# Minibinder design against a chagasin-domain protein

A phenylalanine on an accessible β-strand marks the binding site on the target, the proteinase inhibitor I42 chagasin domain-containing protein from Desulfovibrionaceae. All structures and binding outcomes here are predicted by computer, and none comes from an assay.

Target sequence (possibly one domain of the protein): MSSGCSSLNPFADSIAEYDMDGKHEISLGLMPGEQLAFEMRNPGSGGYQFDGVSFDPELVSLDKFKIIKADSGLMGDFGRWRFEFTTVGLGAAPVIINIKRPGDDTRDAYKVINMDITKDGPPFFKW

Starting binder, 87 residues: QTIILDYTDDYKKLVDEILKELKEYKKKNKGKGAFAFRIYDDDDDDDDDDGPFFTFYIDENGNLVATLPPNQLPGYKEPIIIIFKKQ

Modelled complex:
């Protein structure tokens, strides 16, 4: 009897990296057990601060939130944010990175990641 | 470890804001909502790449619950669970 079953998810041992600079919203077709990282510019130049991550905990687990400090010495470089997730269930829902200016009554959606998590993944998963 | 806190003036603004966000998410989406937020700044100019965060959700009884995974704080090897009870 073979005991060396490989993972059904080809990305099970690696983290998929996404750069969200220049993008407000993306849509991803995923399978359960995928590890994902989303990196984005700190929007501090607009006076915005991080104001939480909204997600469906039955679909995704937030594993890490890193603040990457500016190290260039350039004016306007406020560093970067990195969020790491693992997909854990089946279904479709957004992950929303929220921001807010101090004193504002409402938070804004800075980045939106629409996740559609299925057993087979997207039709074009062969990428 | 489970900690139970009363919904008081000291926490009311925070609890109300998080509850509003969770309810809006649930209303606009087919899923249940959770809201993750860092409790304090991960300090200084050192190379620490991550910091502790609480995940907030509404439990079966309608209470706001905040959870911190185990081993996120020194001396805390179990998850920290905070339940904000409505009066």
């Amino acid at each position: 009897m073979s005991s060396g079953c490989s993972s059904l998810n080809p990305f099970a041992d690696s983290i998929a990296e996404y750069d969200m600079d220049g993008k407000h919203e993306i849509s991803l077709g995923l399978m359960p057990g995928e590890q994902l990282a989303f990196e984005m510019r700190n929007p501090g130049s607009g006076g915005y601060q991080f104001d939480g991550v909204s997600f469906d905990p039955e679909l995704v687990s937030l594993d890490k939130f890193k603040i990457i400090k500016a190290d260039s010495g350039l004016m306007g470089d406020f560093g970067r944010w990195r969020f790491e997730f693992t997909t854990v269930g089946l279904g479709a829902a957004p992950v929303i990175i929220n921001i807010k200016r101090p004193g504002d009554d409402t938070r804004d959606a800075y980045k939106v990641i629409n996740m559609d998590i299925t057993k087979d993944g997207p039709p074009f998963f062969k990428w | 470890q489970t900690i139970i806190l009363d919904y008081t003036d000291d926490y009311k603004k925070l609890v109300d804001e998080i509850l509003k966000e969770l309810k809006e998410y649930k209303k606009k989406n087919k899923g249940k909502g959770a809201f993750a937020f860092r409790i304090y700044d991960d300090d200084d100019d050192d190379d620490d790449d991550d910091g502790p965060f609480f995940t907030f959700y509404i439990d079966e009884n309608g209470n706001l619950v905040a959870t911190l995974p185990p081993n996120q704080l020194p001396g805390y090897k179990e998850p920290i669970i905070i339940i904000f009870k409505k009066q």

The binder's second strand pairs with the target through backbone hydrogen bonds, A34 to target F55 and A36 to target V53. Its first helix lies alongside, with Y25 against target S54, F55, D56, P94 and I96. An aspartate-rich binder loop runs toward target K66. Each design applies a few swaps to the incumbent, the best binder so far, and is compared with it.

## The first helix and its neighbours

With E17R/K30G, the design is expected to be a stronger binder than the start. E17 has no steady partner, whereas R17 forms a salt bridge with target D51 and a hydrogen bond to its backbone, despite lying near target R107. G30 only grazes target D56. Binder E24 gains a salt bridge to target R107, while binder K32 loses a backbone hydrogen bond. Pairing with the target's aspartate is a plausible source of the gain, though the swaps are not separated. Both carry forward.

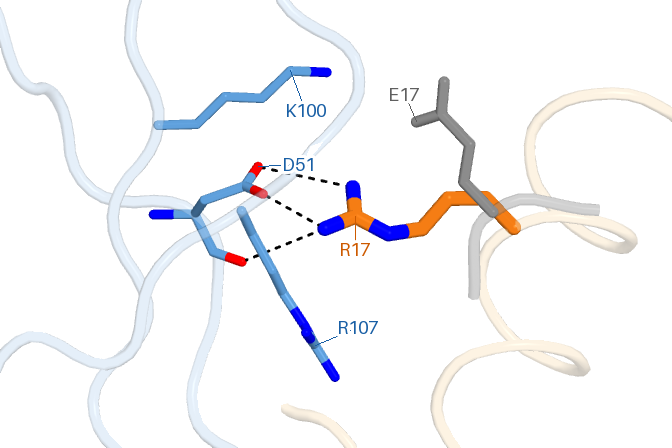
E17R near target D51, K100 and R107, with the old side chain in gray, the new one in orange and target residues in blue. Here and below, any dashes link polar atoms that lie close in one sampled model; some don't hold up in repeat predictions, and the text doesn't count them.

E21K/D46Y is expected to give a much weaker binder. E21 rests on target R107 and forms a salt bridge with it, while K21 pairs with target D51 instead. Binder R17 loses its hydrogen bond to that aspartate's backbone, and binder E24 loses its salt bridge. Position 46 only brushes target K69 either way. The lysine may crowd an already positive patch.

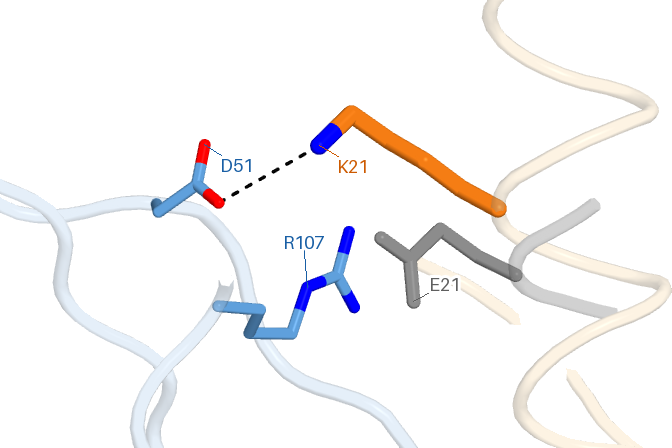
E21K with target D51 and R107.

A much weaker binder is also expected from Y25M/A36Y/D50Y. In the incumbent, Y25 lies against the target and hydrogen-bonds to the backbone of its D56 and P94, A36 pairs with target V53, and D50 touches target K64. The variant cannot be placed reliably. Methionine lacks the ring and hydroxyl, and tyrosine may be too bulky at 36, but either explanation is an inference.

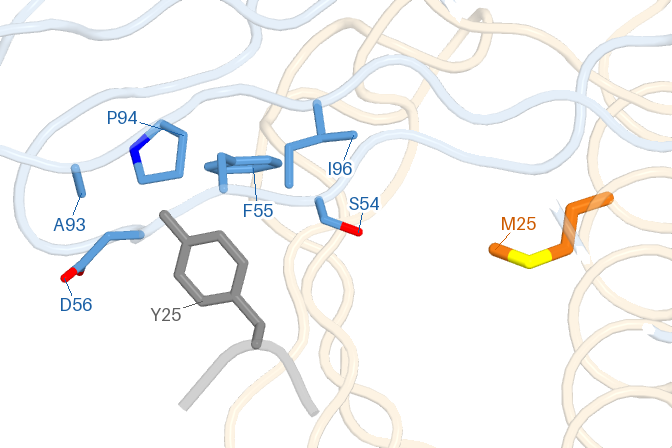
Y25M laid onto the incumbent's pose, near target S54, F55, D56, P94 and I96.

R17Y/G30V/D42N is expected to be a far weaker binder. Y17 hydrogen-bonds to target D51 and R107 but cannot replace the arginine's salt bridge. Neither V30 nor N42 of the binder has a steady partner. The result suggests that charge at 17 is worth more than neutral hydrogen bonds, although the other swaps may contribute.

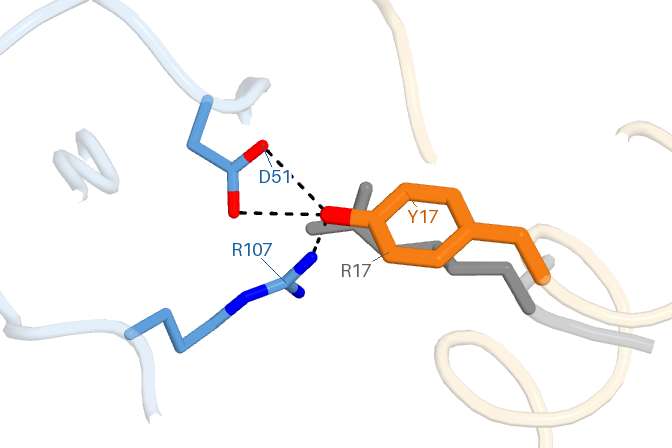
R17Y with target D51 and R107.

For K32Y/D42T, the expectation is a weaker binder. K32 lies against target E58 and forms a salt bridge with it, whereas Y32 only skims target D56 and P57. Binder position 42 has no steady contact before or after, and binder D50 comes away from target K64. Losing a positive charge beside this acidic target loop is a likely cost.

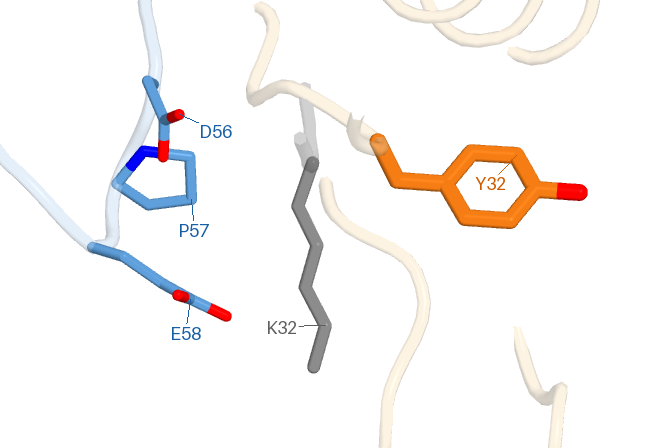
K32Y with target D56, P57 and E58.

Y25H/A34M/F35Q is expected to make a much weaker binder. The swaps replace the tyrosine, the alanine paired with target F55, and the phenylalanine covering target G52, V53 and S54. No dependable pose emerges. Histidine has a shorter reach than tyrosine and glutamine offers no flat nonpolar face, but the three effects cannot be told apart.

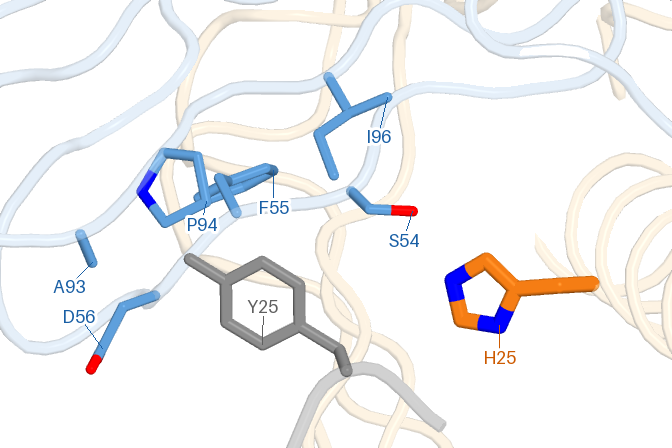
Y25H overlaid on the incumbent's pose, with target S54, F55, D56, P94 and I96.

## The acidic loop and the paired strand

The design with Y25I/D49Q/D50W is expected to be a much weaker binder. In the incumbent, D49 pairs backbone to backbone with target I67, and D50 touches target K64. The variant's position is too uncertain to assign contacts. Isoleucine cannot supply the hydrogen bonds of the tyrosine side chain, and the loop swaps may add to the loss.

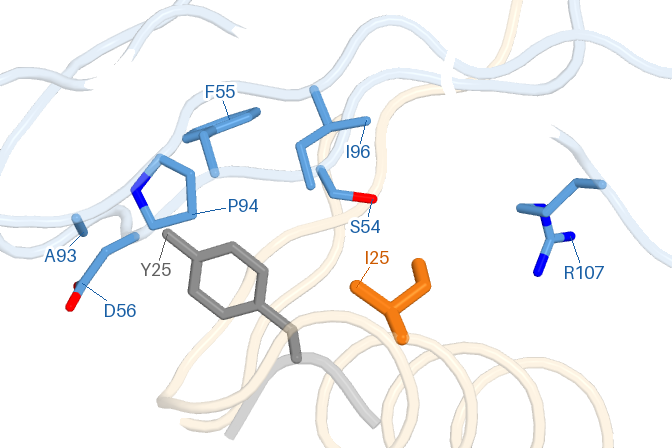
Y25I with target S54, F55, D56, P94 and I96.

R17K/D50T is expected to bind about as well as the incumbent, which stays in place. K17 keeps the salt bridge to target D51, loses the hydrogen bond to its backbone and sits near target K100. T50 touches target K64 as the aspartate does, while binder F35 loses contact with target V53. Either positive side chain appears to serve at 17, and 50 seems not to need its charge.

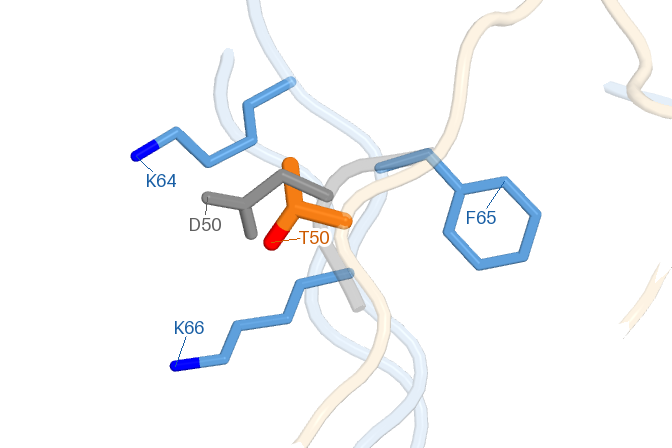
D50T beside target K64, F65 and K66.

G33S/G51M yields what is expected to be a stronger binder. Binder G51 has only a glancing contact with target F65. M51 forms a backbone hydrogen bond with it and lays its side chain against target F65 and I67, a nonpolar surface well suited to methionine. S33 grazes target F55 and P57 just as glycine does, and binder K32 regains its backbone hydrogen bond to target D56. The contacts point to M51, without isolating it. Both swaps enter the incumbent.

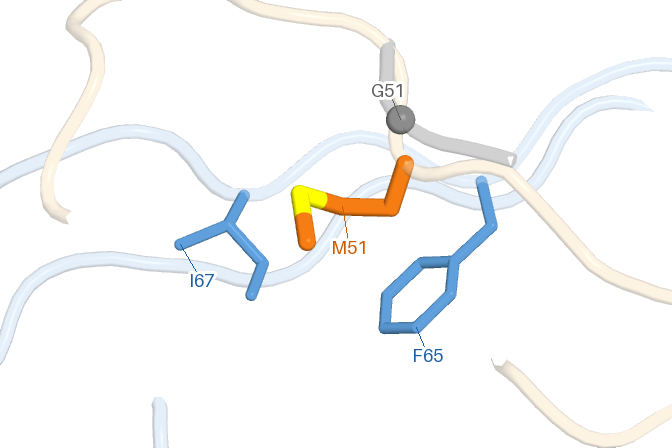
G51M against target F65 and I67.

With F35R/D45L, a far weaker binder is expected. F35 covers target G52, V53 and S54, while D45 only brushes target K69. The variant finds no reliable placement. A glycine leaves the target's backbone open to a flat ring, and a flexible, charged arginine probably fits that surface poorly.

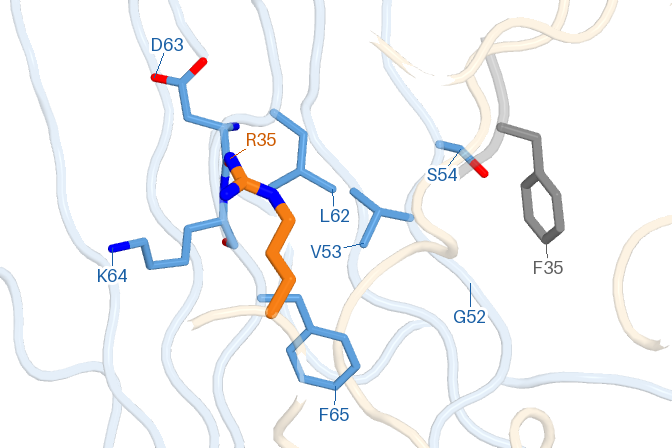
F35R laid onto the incumbent's pose, near target G52, V53 and S54.

E21V/D49Y/K77D is expected to be a stronger binder. E21 pairs with target R107 but also lies near the like-charged target D51. V21 gives up the salt bridge, keeps the packing and removes that repulsion. D49 makes only slight contact in this incumbent, whereas Y49 pairs with the backbone of target I67 and rests on target I67 and K69. Position 77 has no steady contact either way.

Elsewhere, binder R38 gains a hydrogen bond to the backbone of target F50, binder D42 gains a salt bridge to target K69, and binder F35 trades target S54 for D51. The helix and the loop could each account for the gain. All three swaps carry forward.

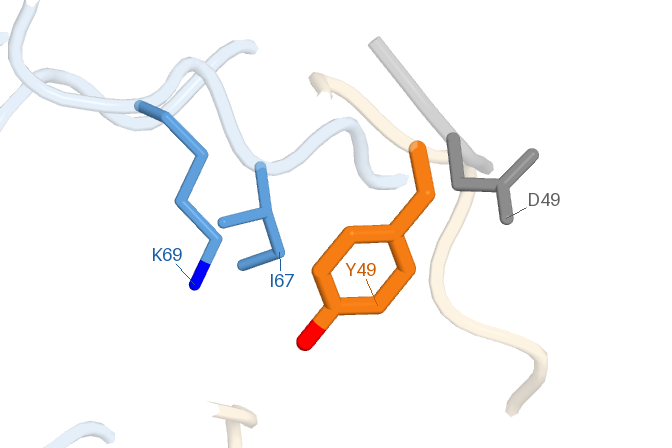
D49Y with target I67 and K69.

## Helix, strand and loop around the target's sheet

Y25I/R38W is expected to produce a much weaker binder. Of the tyrosine's broad footprint, I25 keeps only target S54, and the hydrogen bonds to target D56 and P94 are gone. W38 lies against target F50 and F65 but loses the arginine's hydrogen bond to the target backbone. Binder D42 and D43 lose their salt bridges to target K69, though binder K32 gains one to target E58. The added aromatic packing apparently does not cover these losses.

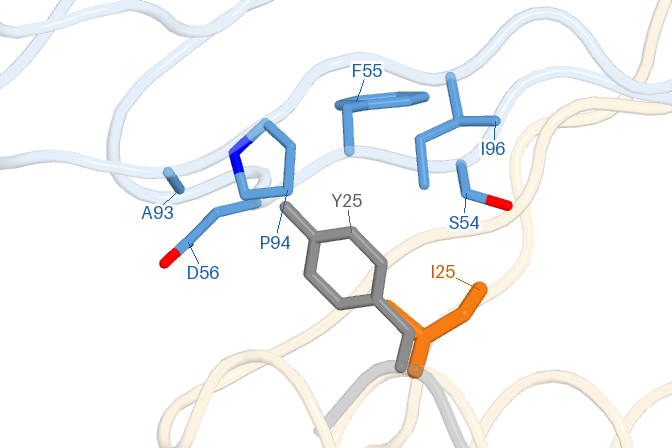
Y25I beside target S54, F55, D56, P94 and I96.

A far weaker binder is the expectation for V21E/Y49I. V21 rests on target R107 and Y49 on target I67 and K69, but neither replacement has a steady contact. The binder shifts, E24 loses its salt bridge, and Y25 loses its hydrogen bond to target D56 and its packing on target P94. Earlier incumbents accommodate E21, so the branched isoleucine or the combination may be responsible.

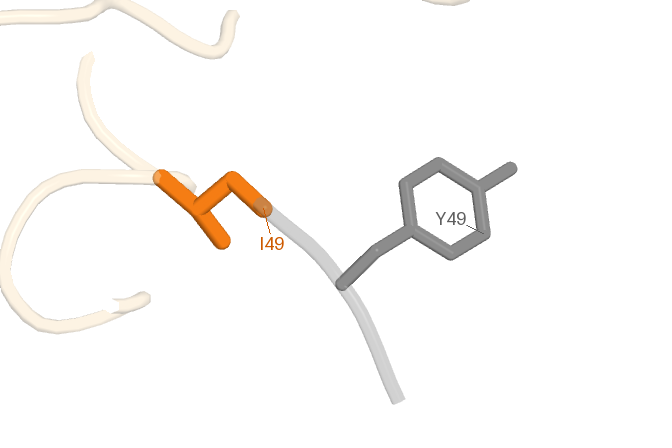
Y49I, with the old binder laid onto the new pose and no target residue near enough to draw.

F35R/D43R is expected to be a much weaker binder. F35 now covers target D51 and G52, and D43 holds target K69 by a salt bridge and a backbone hydrogen bond. The variant has no trustworthy pose. Arginine again removes the ring at 35, and at 43 it could repel the target's lysine.

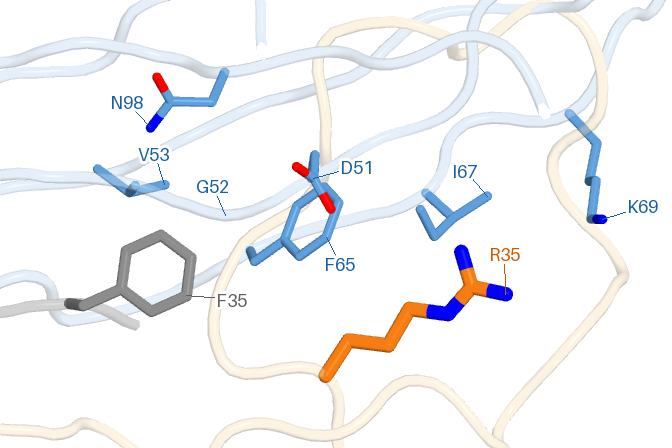
F35R overlaid on the incumbent's pose, near target D51, G52 and V53.

R17W/N29L/F53I is expected to give a far weaker binder. W17 loses the salt bridge and merely grazes target D51 and R107. L29 touches target P94 as the asparagine does. Binder F53 spans target L62, D63, K64 and F65, while I53 gives up the middle two and picks up target F50. Binder K32 also loses its backbone hydrogen bond. Both the missing charge and the smaller side chain at 53 are plausible costs.

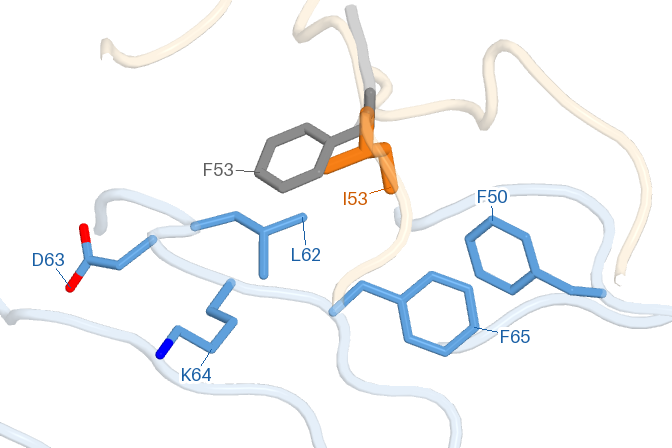
F53I among target F50, L62, D63, K64 and F65.

For Y25R/A34M/F37Y, a much weaker binder is expected. The swaps replace the tyrosine, enlarge the alanine lying on target F55 and P57, and add a hydroxyl to the ring over target D51 and G52. The variant cannot be docked with confidence. Arginine can donate hydrogen bonds but may not reproduce the tyrosine's fit, and methionine may crowd the paired strands.

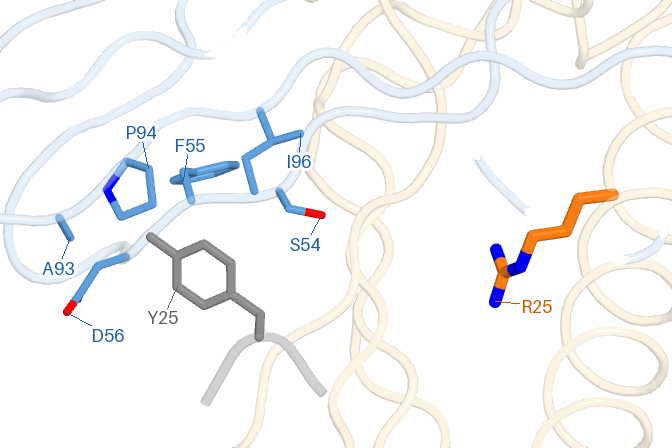
Y25R laid onto the incumbent's pose, with target S54, F55, D56, P94 and I96.

A36L/M51I is expected to be a far weaker binder. Both original residues make backbone hydrogen bonds, A36 to target V53 and M51 to target F65, and the variant's placement is uncertain. Leucine, like the earlier tyrosine, may be too large at 36. Isoleucine branches close to the backbone and may not lie as methionine does.

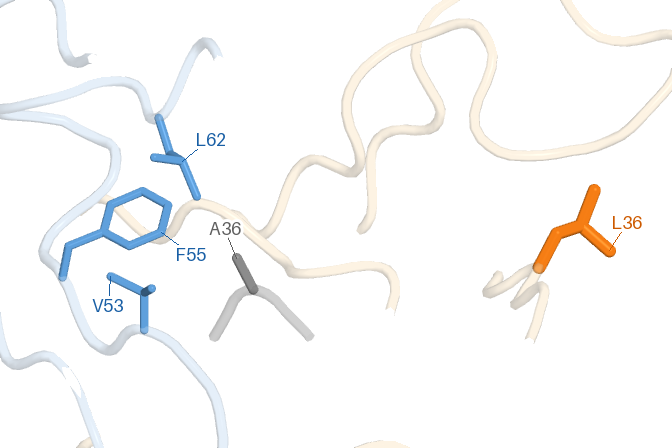
A36L overlaid on the incumbent's pose, near target V53, F55 and L62.

With R17A/R38P/Y49E, the design is expected to be a much weaker binder. A17 has no steady contact in place of the salt bridge. P38 still touches target F50 but has no donor for the hydrogen bond. E49 keeps the backbone pairing with target I67 but loses the ring's packing. The pose shifts, separating binder E24 from target R107 and binder Y25 from target D56. Any of these losses could contribute.

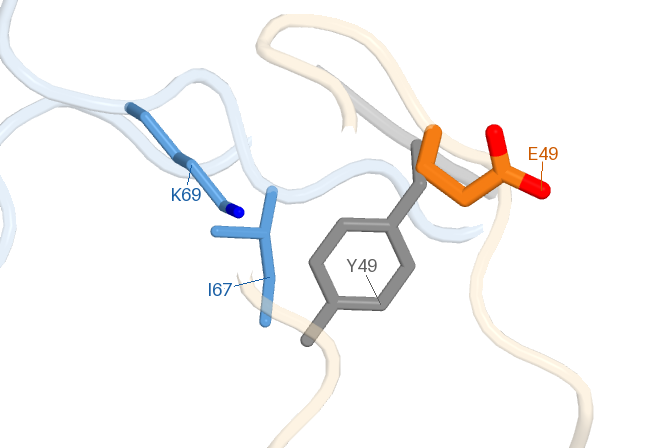
Y49E beside target I67 and K69.

## What the target wants

The best design overall carries E17R/E21V/K30G/G33S/D49Y/G51M/K77D. It is expected to be a much stronger binder than the start, and its interface is predicted with confidence.

Final sequence: QTIILDYTDDYKKLVDRILKVLKEYKKKNGGKSAFAFRIYDDDDDDDDYDMPFFTFYIDENGNLVATLPPNQLPGYDEPIIIIFKKQ

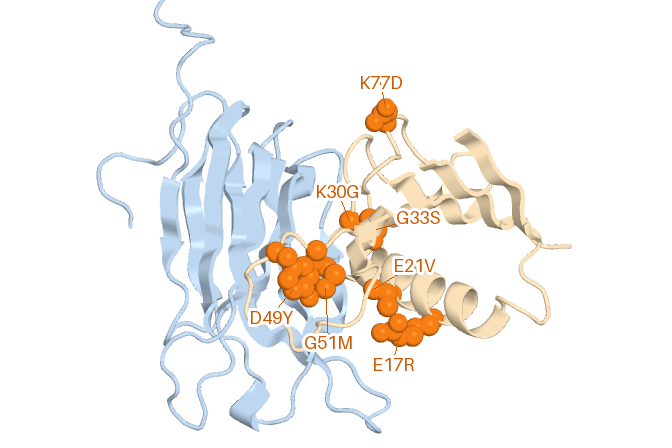
The final complex, with the target in pale blue, the binder in pale orange and side chains that differ from the start as orange spheres.

Because swaps always come in groups, preferences at single positions remain inferences. On the binder's helix, the predictions favor tyrosine at 25, where it combines broad packing with hydrogen bonds to the backbone of target D56 and P94. They also favor arginine or lysine at 17 for target D51, with a neutral valine at 21 and glutamate at 24 against target R107.

On the binder's strands, they favor small residues at 34 and 36, paired with target F55 and V53, and phenylalanines at 35, 37 and 53. Arginine at 38 supplies a hydrogen bond to target F50. In the loops, the favored residues are lysine at 32 near target E58, tyrosine at 49 and methionine at 51 along target F65 and I67, and aspartates at 42 and 43 for target K69.

The predictions argue against replacing binder Y25 or F35, adding bulk at 34 or 36, removing the positive charge at 17, or introducing one at 21 or 43.